An antibody Fv against a MerR family transcriptional regulator

The target was a MerR family transcriptional regulator from Hyphomicrobiales, possibly a single domain of it. Its site comprised a helical face, nearby loops and short stretches of strand.

Target: MPTYAERCFSVEEAASLAGLRRGNLDVIIHRLKDGAECLFAGKRGGRRWFSIKDITVLAVARELERSGMVLLTAVAAAFEHLQQPPDPDAILIVPVGTVSTRSGRIIADRDVARLLVEKSQTLIPIGAIAGRVTEACAEMYKNAA

Starting Fv: VH: EVQLVESGGGLVQPGGSLRLSCAASGFHLILSEVSWVRQAPGKGLEWVSVINIEDDTQYADSVKGRFTISRHNSKNTLYLQMNSLRAEDTAVYYCARLNNLKNVWGQGTTVTVSS VL: DIVMTQSPSFLSASVGDRVTITCRASQGISSDSFAWYQQKPGKAPKLLIYAADDLQSGVPSRFSGSGSGTEFTLTISSLQPEDFATYYCQQNDEDYPITFGQGTKLEIK

Modelled complex:
Amino acid sequence: MPTYAERCFSVEEAASLAGLRRGNLDVIIHRLKDGAECLFAGKRGGRRWFSIKDITVLAVARELERSGMVLLTAVAAAFEHLQQPPDPDAILIVPVGTVSTRSGRIIADRDVARLLVEKSQTLIPIGAIAGRVTEACAEMYKNAA
Amino acid sequence: EVQLVESGGGLVQPGGSLRLSCAASGFHLILSEVSWVRQAPGKGLEWVSVINIEDDTQYADSVKGRFTISRHNSKNTLYLQMNSLRAEDTAVYYCARLNNLKNVWGQGTTVTVSS
Amino acid sequence: DIVMTQSPSFLSASVGDRVTITCRASQGISSDSFAWYQQKPGKAPKLLIYAADDLQSGVPSRFSGSGSGTEFTLTISSLQPEDFATYYCQQNDEDYPITFGQGTKLEIK
Repeated sequence: MPTYAERCFSVEEAASLAGLRRGNLDVIIHRLKDGAECLFAGKRGGRRWFSIKDITVLAVARELERSGMVLLTAVAAAFEHLQQPPDPDAILIVPVGTVSTRSGRIIADRDVARLLVEKSQTLIPIGAIAGRVTEACAEMYKNAA
Repeated sequence: EVQLVESGGGLVQPGGSLRLSCAASGFHLILSEVSWVRQAPGKGLEWVSVINIEDDTQYADSVKGRFTISRHNSKNTLYLQMNSLRAEDTAVYYCARLNNLKNVWGQGTTVTVSS
Repeated sequence: DIVMTQSPSFLSASVGDRVTITCRASQGISSDSFAWYQQKPGKAPKLLIYAADDLQSGVPSRFSGSGSGTEFTLTISSLQPEDFATYYCQQNDEDYPITFGQGTKLEIK
């Protein structure tokens, strides 16, 4: 079982585990330019390797983008919150239409029913997503051995 | 640890130029929105400029056309080029990540515009 | 631009006092985009409260925030010697510029 940050998944595996088409992952990597190594490690021969952390960032970024966030802002927001494994019950709350990473809150899922909101909010279950990605990564890792 | 460190402040005459730098550590500027914020002596805080992850720039009206924000991603460094300086630009200049959950400020660098 | 106006601009109080600072926005803003900062002389501002009422990690529980729309309040329930500082409200709603209140200087009586 790899650690959260150990980079041992291929680009094809990472795309599949993050719920992305390979082409969409390639676009993200291209647009991050010199910064793309936030999401992978290069090895001799040009192969890119991804960790559970990297894949979780991509999975959460996909959910944020689907909710209307611009692609690279979604990646940045996800990256900021996932450098450590999130609590299993963590919910990321971001106002709808957010164009930057400035706004955001994290609450426990048990507190959602008490949330008073003034504007439409995007609720992303980052704890649940991280748990599901970790399980899927563990299954793929075992099957590759 | 997460840090922002400003440099490049100094004394300059009206009409002159200065370039401020902000070195970031513990996080990646390409993945963050970092602003310049200034504070004139004895006055409040004024937001000056930002460059976002999409390379879009924004400026306070008081500095538009005179100041240019930029960043060098591989050096993890943010810049503020200040041209046509005026006495009212005299301030401590901070770089700041104004993110709610990951708020970080530098220590500031002082710019004095005086004859 | 959204103008943030603090009341009072200056406040003199004793250790142990309950202190209230009010910030009024020139138009309605989301509570999620409202923050309070503390600044001591010669230091950078320090975030105290974000999203109007969420306490930043490491900030003492005597600090609290409330409000919505155009009116926001910072309360210090029992003033301590280290709380003498200048306090700023901030909005960073979707549009630029980001704006701060003019500040409230809190001094010991």

HC and LC denote the binder's heavy and light chains, each numbered sequentially. All structures were computed, and every effect on binding was a prediction from those models rather than a measurement. Each variant was built on the baseline, the best design up to that point.

The first variant was HC p.His28Tyr/p.Glu54Asn/p.Leu101Ser. His28 had rested on target Cys38 and Phe79, Glu54 had paired with target Arg31, and Leu101 had lain against target His81 and Gly104 through Ile106. When these were introduced, the predicted complex was tighter, and all three were carried forward. Tyr28 kept both partners, Asn54 lost the salt bridge, and Ser101 made no lasting contact. The larger ring may have helped, but no mutation could be credited alone.

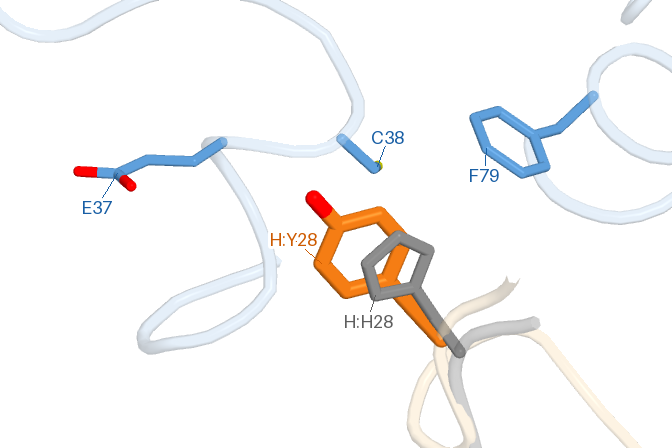
HC p.His28Tyr beside target Glu37, Cys38 and Phe79, with the old side chain gray, the new one orange and target residues blue. Throughout, dashed lines are the polar contacts of just the one model drawn; the text follows the consensus of the predictions, so the two can differ.

HC p.Asn52Asp/p.Asn99Leu came with LC p.Tyr96Lys. Asn52 had no regular partner, Asn99 had hydrogen-bonded to target Glu80 and Thr101, and Tyr96 to target Arg102. When the set was modeled, the complex was greatly destabilized. No reliable placement emerged. Leucine cannot make asparagine's side-chain hydrogen bonds, and lysine may have repelled the arginine.

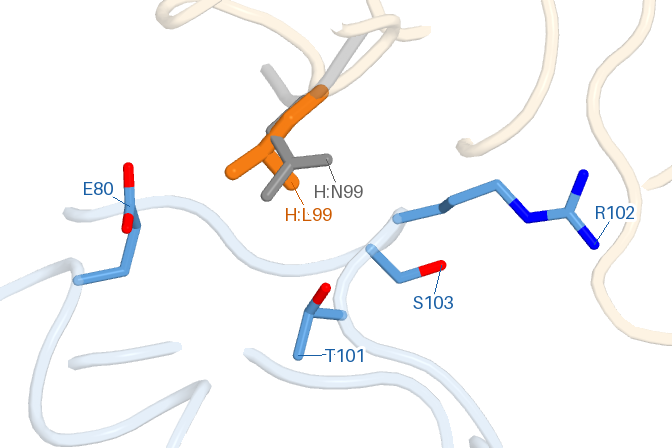
HC p.Asn99Leu with target Glu80, Thr101, Arg102 and Ser103.

HC p.Asn100Asp altered a CDR-H3 residue bonded to the backbone of target Arg102, Ser103 and Gly104. This variant was dropped, with far weaker predicted binding. Its position on the target became uncertain. Aspartate has a similar shape but lacks the amide hydrogens, so it probably suited the backbone carbonyls poorly.

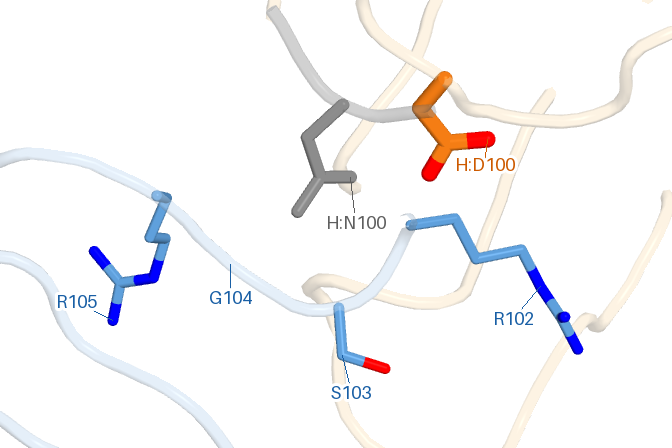
HC p.Asn100Asp with target Arg102 through Arg105.

HC p.Asn99Leu/p.Lys102Phe was combined with LC p.Tyr96Lys. Asn99 and Lys102 had both contacted target Glu80, and Tyr96 had met target Arg102. With these in place, the modeled binder fell far short of the baseline. The model settled on no dependable arrangement. Two hydrophobic side chains plausibly made poor neighbors for a carboxylate, though the new lysine was also suspect.

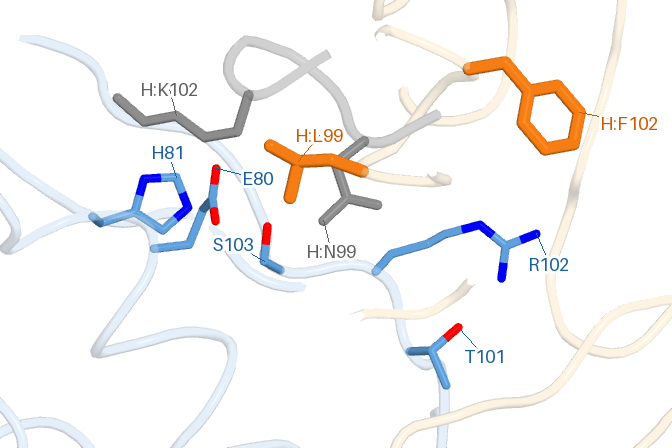
HC p.Asn99Leu/p.Lys102Phe with target Glu80, His81 and Thr101 through Ser103.

In LC p.Asp32Thr/p.Tyr96Phe, the original aspartate had bonded to target Arg105 and Gln121, and the tyrosine to target Arg102. When both were introduced, predicted binding was about the same, and the baseline stayed. Thr32 only grazed the target, while Phe96 still leaned on Arg102. LC Asp53 picked up a salt bridge to target Arg105, perhaps compensating.

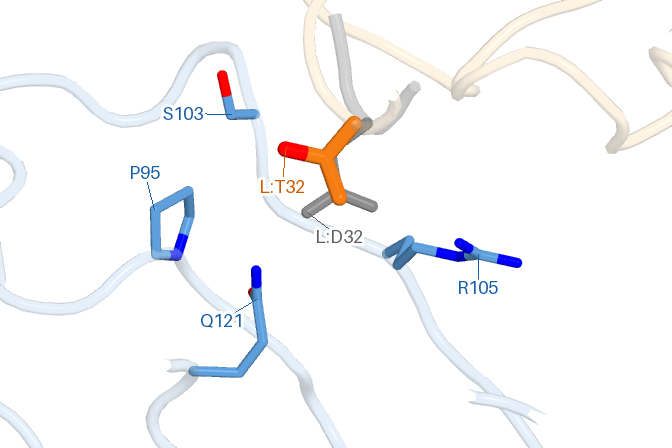
LC p.Asp32Thr with target Pro95, Ser103, Arg105 and Gln121.

HC p.Tyr28Leu/p.Asn99Met accompanied LC p.Asp54Glu. Tyr28 had covered target Cys38 and Phe79, Asn99 had bonded to target Glu80 and Thr101, and Asp54 had paired with target Arg105. When this combination was modeled, the complex was destabilized. Glu54 preserved the salt bridge, but Leu28 lost Phe79, Met99 offered only packing, and HC Asn100 lost its backbone bond to target Arg102. Any of these losses could have contributed.

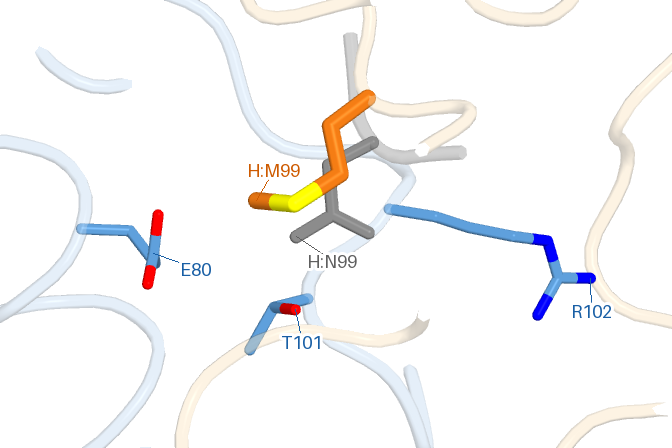
HC p.Asn99Met with target Glu80, Thr101 and Arg102.

HC p.Ile30Tyr was joined by LC p.Ser30Lys/p.Asp32Thr. Ile30 had sat against target Gly35, Ser30 had brushed target Glu118 and Lys119, and Asp32 had engaged target Arg105 and Gln121. The variant was discarded, as it was predicted to bind much worse. No trustworthy pose resulted. Thr32 had appeared in a neutral variant, so crowding by tyrosine or repulsion between lysines seemed likelier causes.

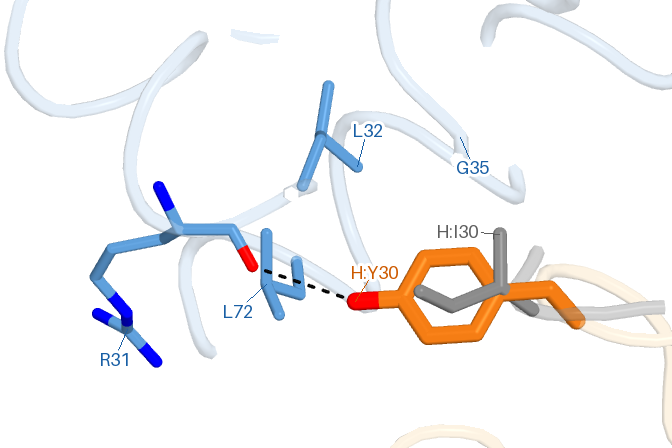
HC p.Ile30Tyr with target Arg31, Leu32, Gly35 and Leu72.

LC p.Asn92Phe replaced a CDR-L3 residue that touched target Arg102 and bonded to it through the backbone. With this mutation in place, the modeled binder outperformed the baseline and replaced it. Both contacts survived, although HC Asn100 lost its bond to target Gly104. The ring probably offered the arginine a broader surface, while the backbone bond needed no particular side chain.

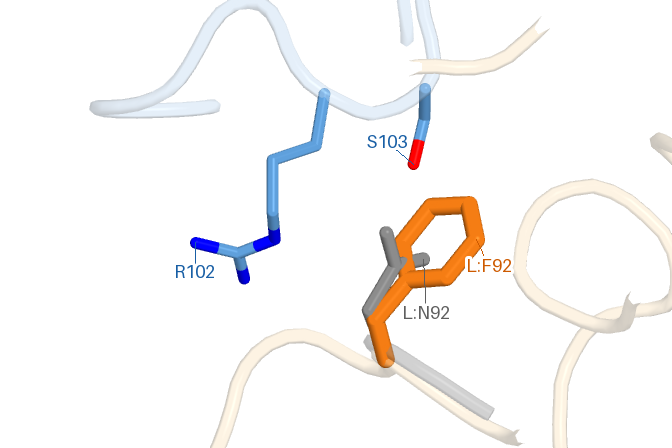
LC p.Asn92Phe with target Arg102 and Ser103.

HC p.Glu33Arg reversed the charge of a CDR-H1 residue salt-bridged to target Arg102. When it was introduced, the predicted complex was far weaker. The Fv could not be placed with confidence, most likely because an attractive pair had become two repelling arginines.

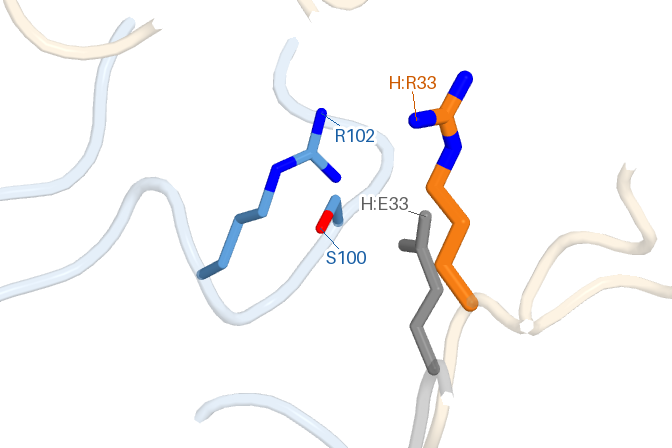
HC p.Glu33Arg with target Ser100 and Arg102.

HC p.Asn100Ser was paired with LC p.Ser31Asn. Asn100 had gripped the backbone of target Arg102 and Ser103, and Ser31 had bonded twice to target Glu118. When the pair was modeled, the complex was strongly destabilized. Ser100 hardly reached Arg102, and Asn31 had no steady partner. Both sites stayed polar yet lost their hydrogen bonds, suggesting that side-chain length mattered too.

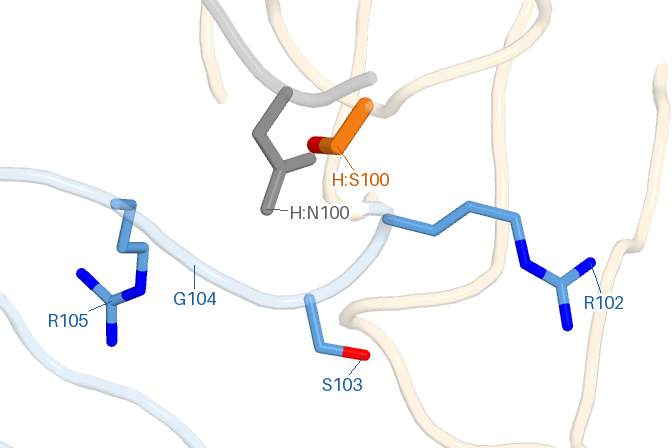
HC p.Asn100Ser with target Arg102 through Arg105.

HC p.Asn54Glu, a reversion, came with LC p.Tyr96Asp. Asn54 had skimmed target Leu72 and Thr73, while Tyr96 had packed and bonded against target Arg102. The variant was a keeper, predicted to bind better, and became the baseline. Glu54 regained target Arg31 and touched target Val70, whereas Asp96 held no lasting contact. The restored salt bridge or added negative charge near Arg102 may have been responsible.

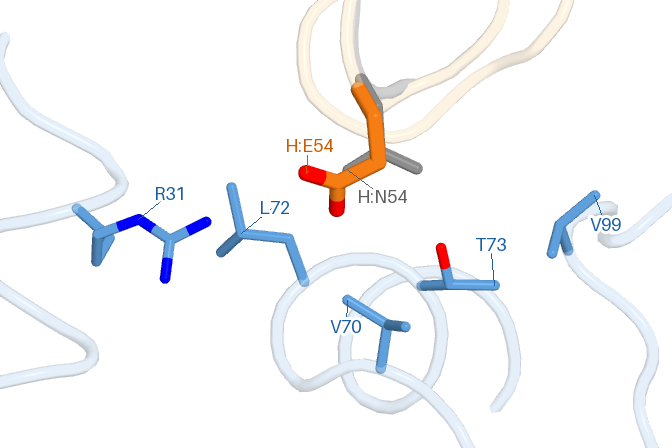
HC p.Asn54Glu with target Arg31, Val70, Leu72, Thr73 and Val99.

HC p.Ile53Leu moved a methyl branch in a CDR-H2 residue nestled against target Leu72 and Ala76. With leucine in place, the modeled binder underperformed the baseline. Leu53 touched target Thr73 instead, and HC Glu33 lost its bond to target Ser100. This helical patch apparently selected for shape as well as hydrophobicity.

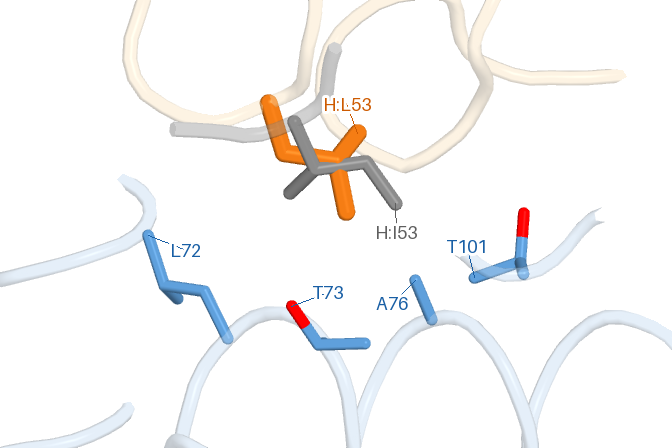
HC p.Ile53Leu with target Leu72, Thr73, Ala76 and Thr101.

HC p.Ser101Gly was combined with LC p.Asp54Gln. Ser101 had no steady partner, and Asp54 had paired with target Arg105. When both were introduced, the predicted complex was tighter, and this became the baseline. Gly101 stayed clear of the target and Gln54 only brushed Arg105, so the contacts did not explain the gain. Glycine may have eased the CDR-H3 turn.

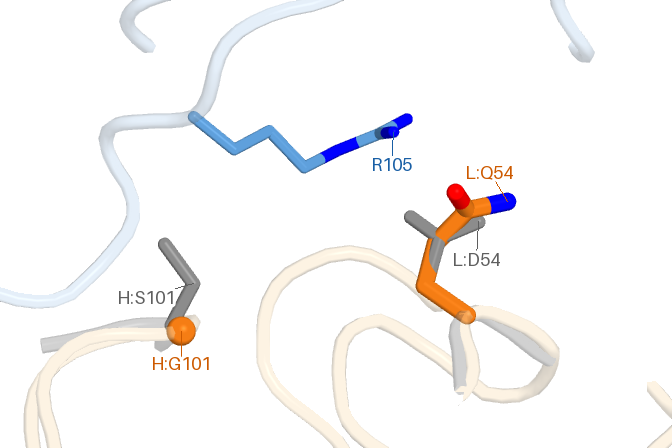
LC p.Asp54Gln and HC p.Ser101Gly with target Arg105.

HC p.Asn99Leu was then tried alone. The asparagine had hydrogen-bonded to target Glu80 and pressed against target Arg102. When the mutation was modeled, the complex was greatly destabilized. Leucine kept only packing against Glu80, and a salt bridge gained from HC Arg97 did not make up for it. This mutation could thus have accounted for much of the loss in both earlier variants carrying it.

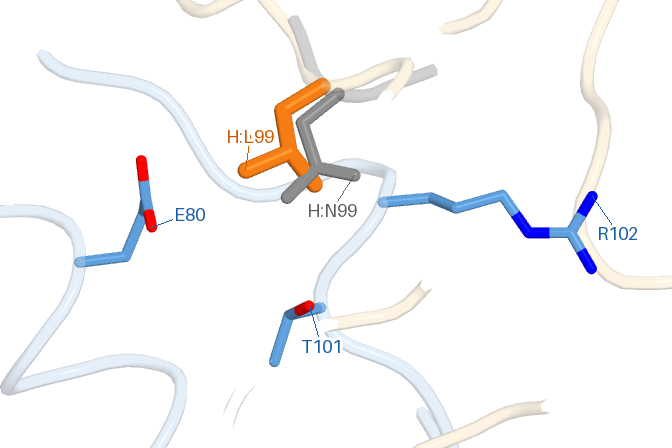
HC p.Asn99Leu with target Glu80, Thr101 and Arg102.

HC p.Lys102Leu removed a charged side chain lying along target Glu80 and His81. The variant brought no clear predicted gain or loss and was not kept. Leu102 left the interface, HC Glu33 lost bonds to target Ser100 and Thr101, and HC Glu54 gained bonds to target Thr73. The lysine's packing seemed dispensable, or was offset by this rearrangement.

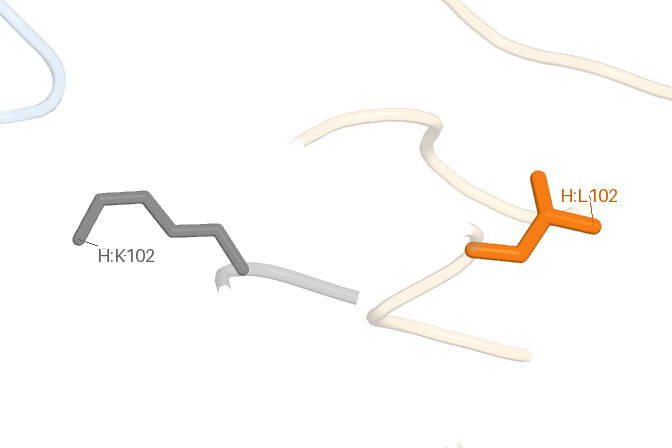
HC p.Lys102Leu, with the old binder laid onto the new pose and no target residue near enough to draw.

HC p.Asn99Ser/p.Lys102Arg came with LC p.Ser31Ala. Asn99 had contacted target Glu80 and Arg102, Lys102 target Glu80 and His81, and Ser31 target Glu118. With these in place, the modeled binder fell far below the baseline. Ser99 and HC Arg102 both bonded to Glu80, but Ser99 no longer packed against the target and Ala31 lost both bonds to Glu118. Either loss was a plausible cause.

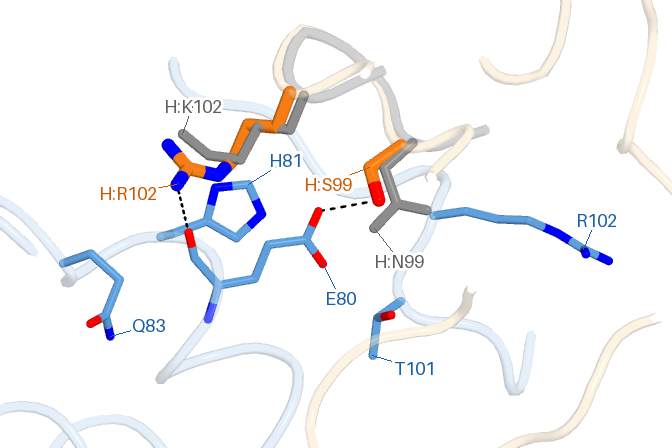
HC p.Asn99Ser/p.Lys102Arg with target Glu80, His81, Gln83, Thr101 and Arg102.

The best design overall carried HC p.His28Tyr/p.Leu101Gly and LC p.Asp54Gln/p.Asn92Phe/p.Tyr96Asp. It was predicted to bind far better than the starting Fv, with a confidently modeled interface.

Final Fv: VH: EVQLVESGGGLVQPGGSLRLSCAASGFYLILSEVSWVRQAPGKGLEWVSVINIEDDTQYADSVKGRFTISRHNSKNTLYLQMNSLRAEDTAVYYCARLNNGKNVWGQGTTVTVSS VL: DIVMTQSPSFLSASVGDRVTITCRASQGISSDSFAWYQQKPGKAPKLLIYAADQLQSGVPSRFSGSGSGTEFTLTISSLQPEDFATYYCQQFDEDDPITFGQGTKLEIK

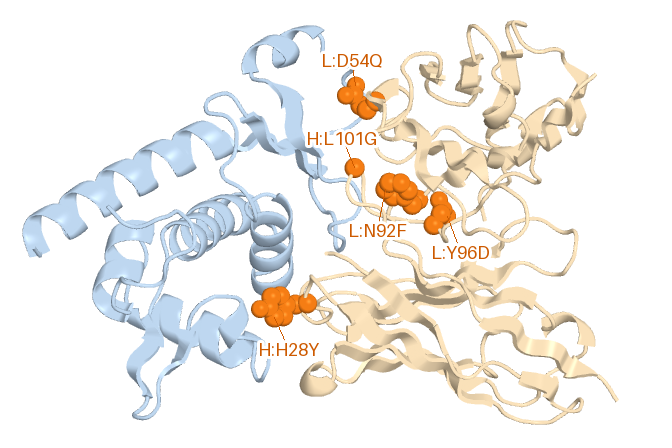
The final complex, with the target pale blue, the binder pale orange and side chains differing from the start as orange spheres.

The predictions favored a binder that surrounded target Arg102 with an acid at HC 33, an aromatic ring at LC 92 and asparagines at HC 99 and 100. Those amides bridged to target Glu80 and held the loop backbone, and every variant replacing either fared worse. On the helical face, the preferred set was HC Tyr28, Ile30 and Leu31 over target Leu32, Gly35, Cys38 and Phe79, with HC Ile53 against target Leu72 and Ala76. LC Ser31 supplied a small hydroxyl for target Glu118, though it was never changed alone. HC 101 needed no large side chain, and HC 102 and LC 54 and 96 allowed some latitude. The models argued against positive charge facing target Arg102, hydrophobic replacements at HC 99, and assuming that a look-alike, such as aspartate at HC 100 or leucine at HC 53, would fit.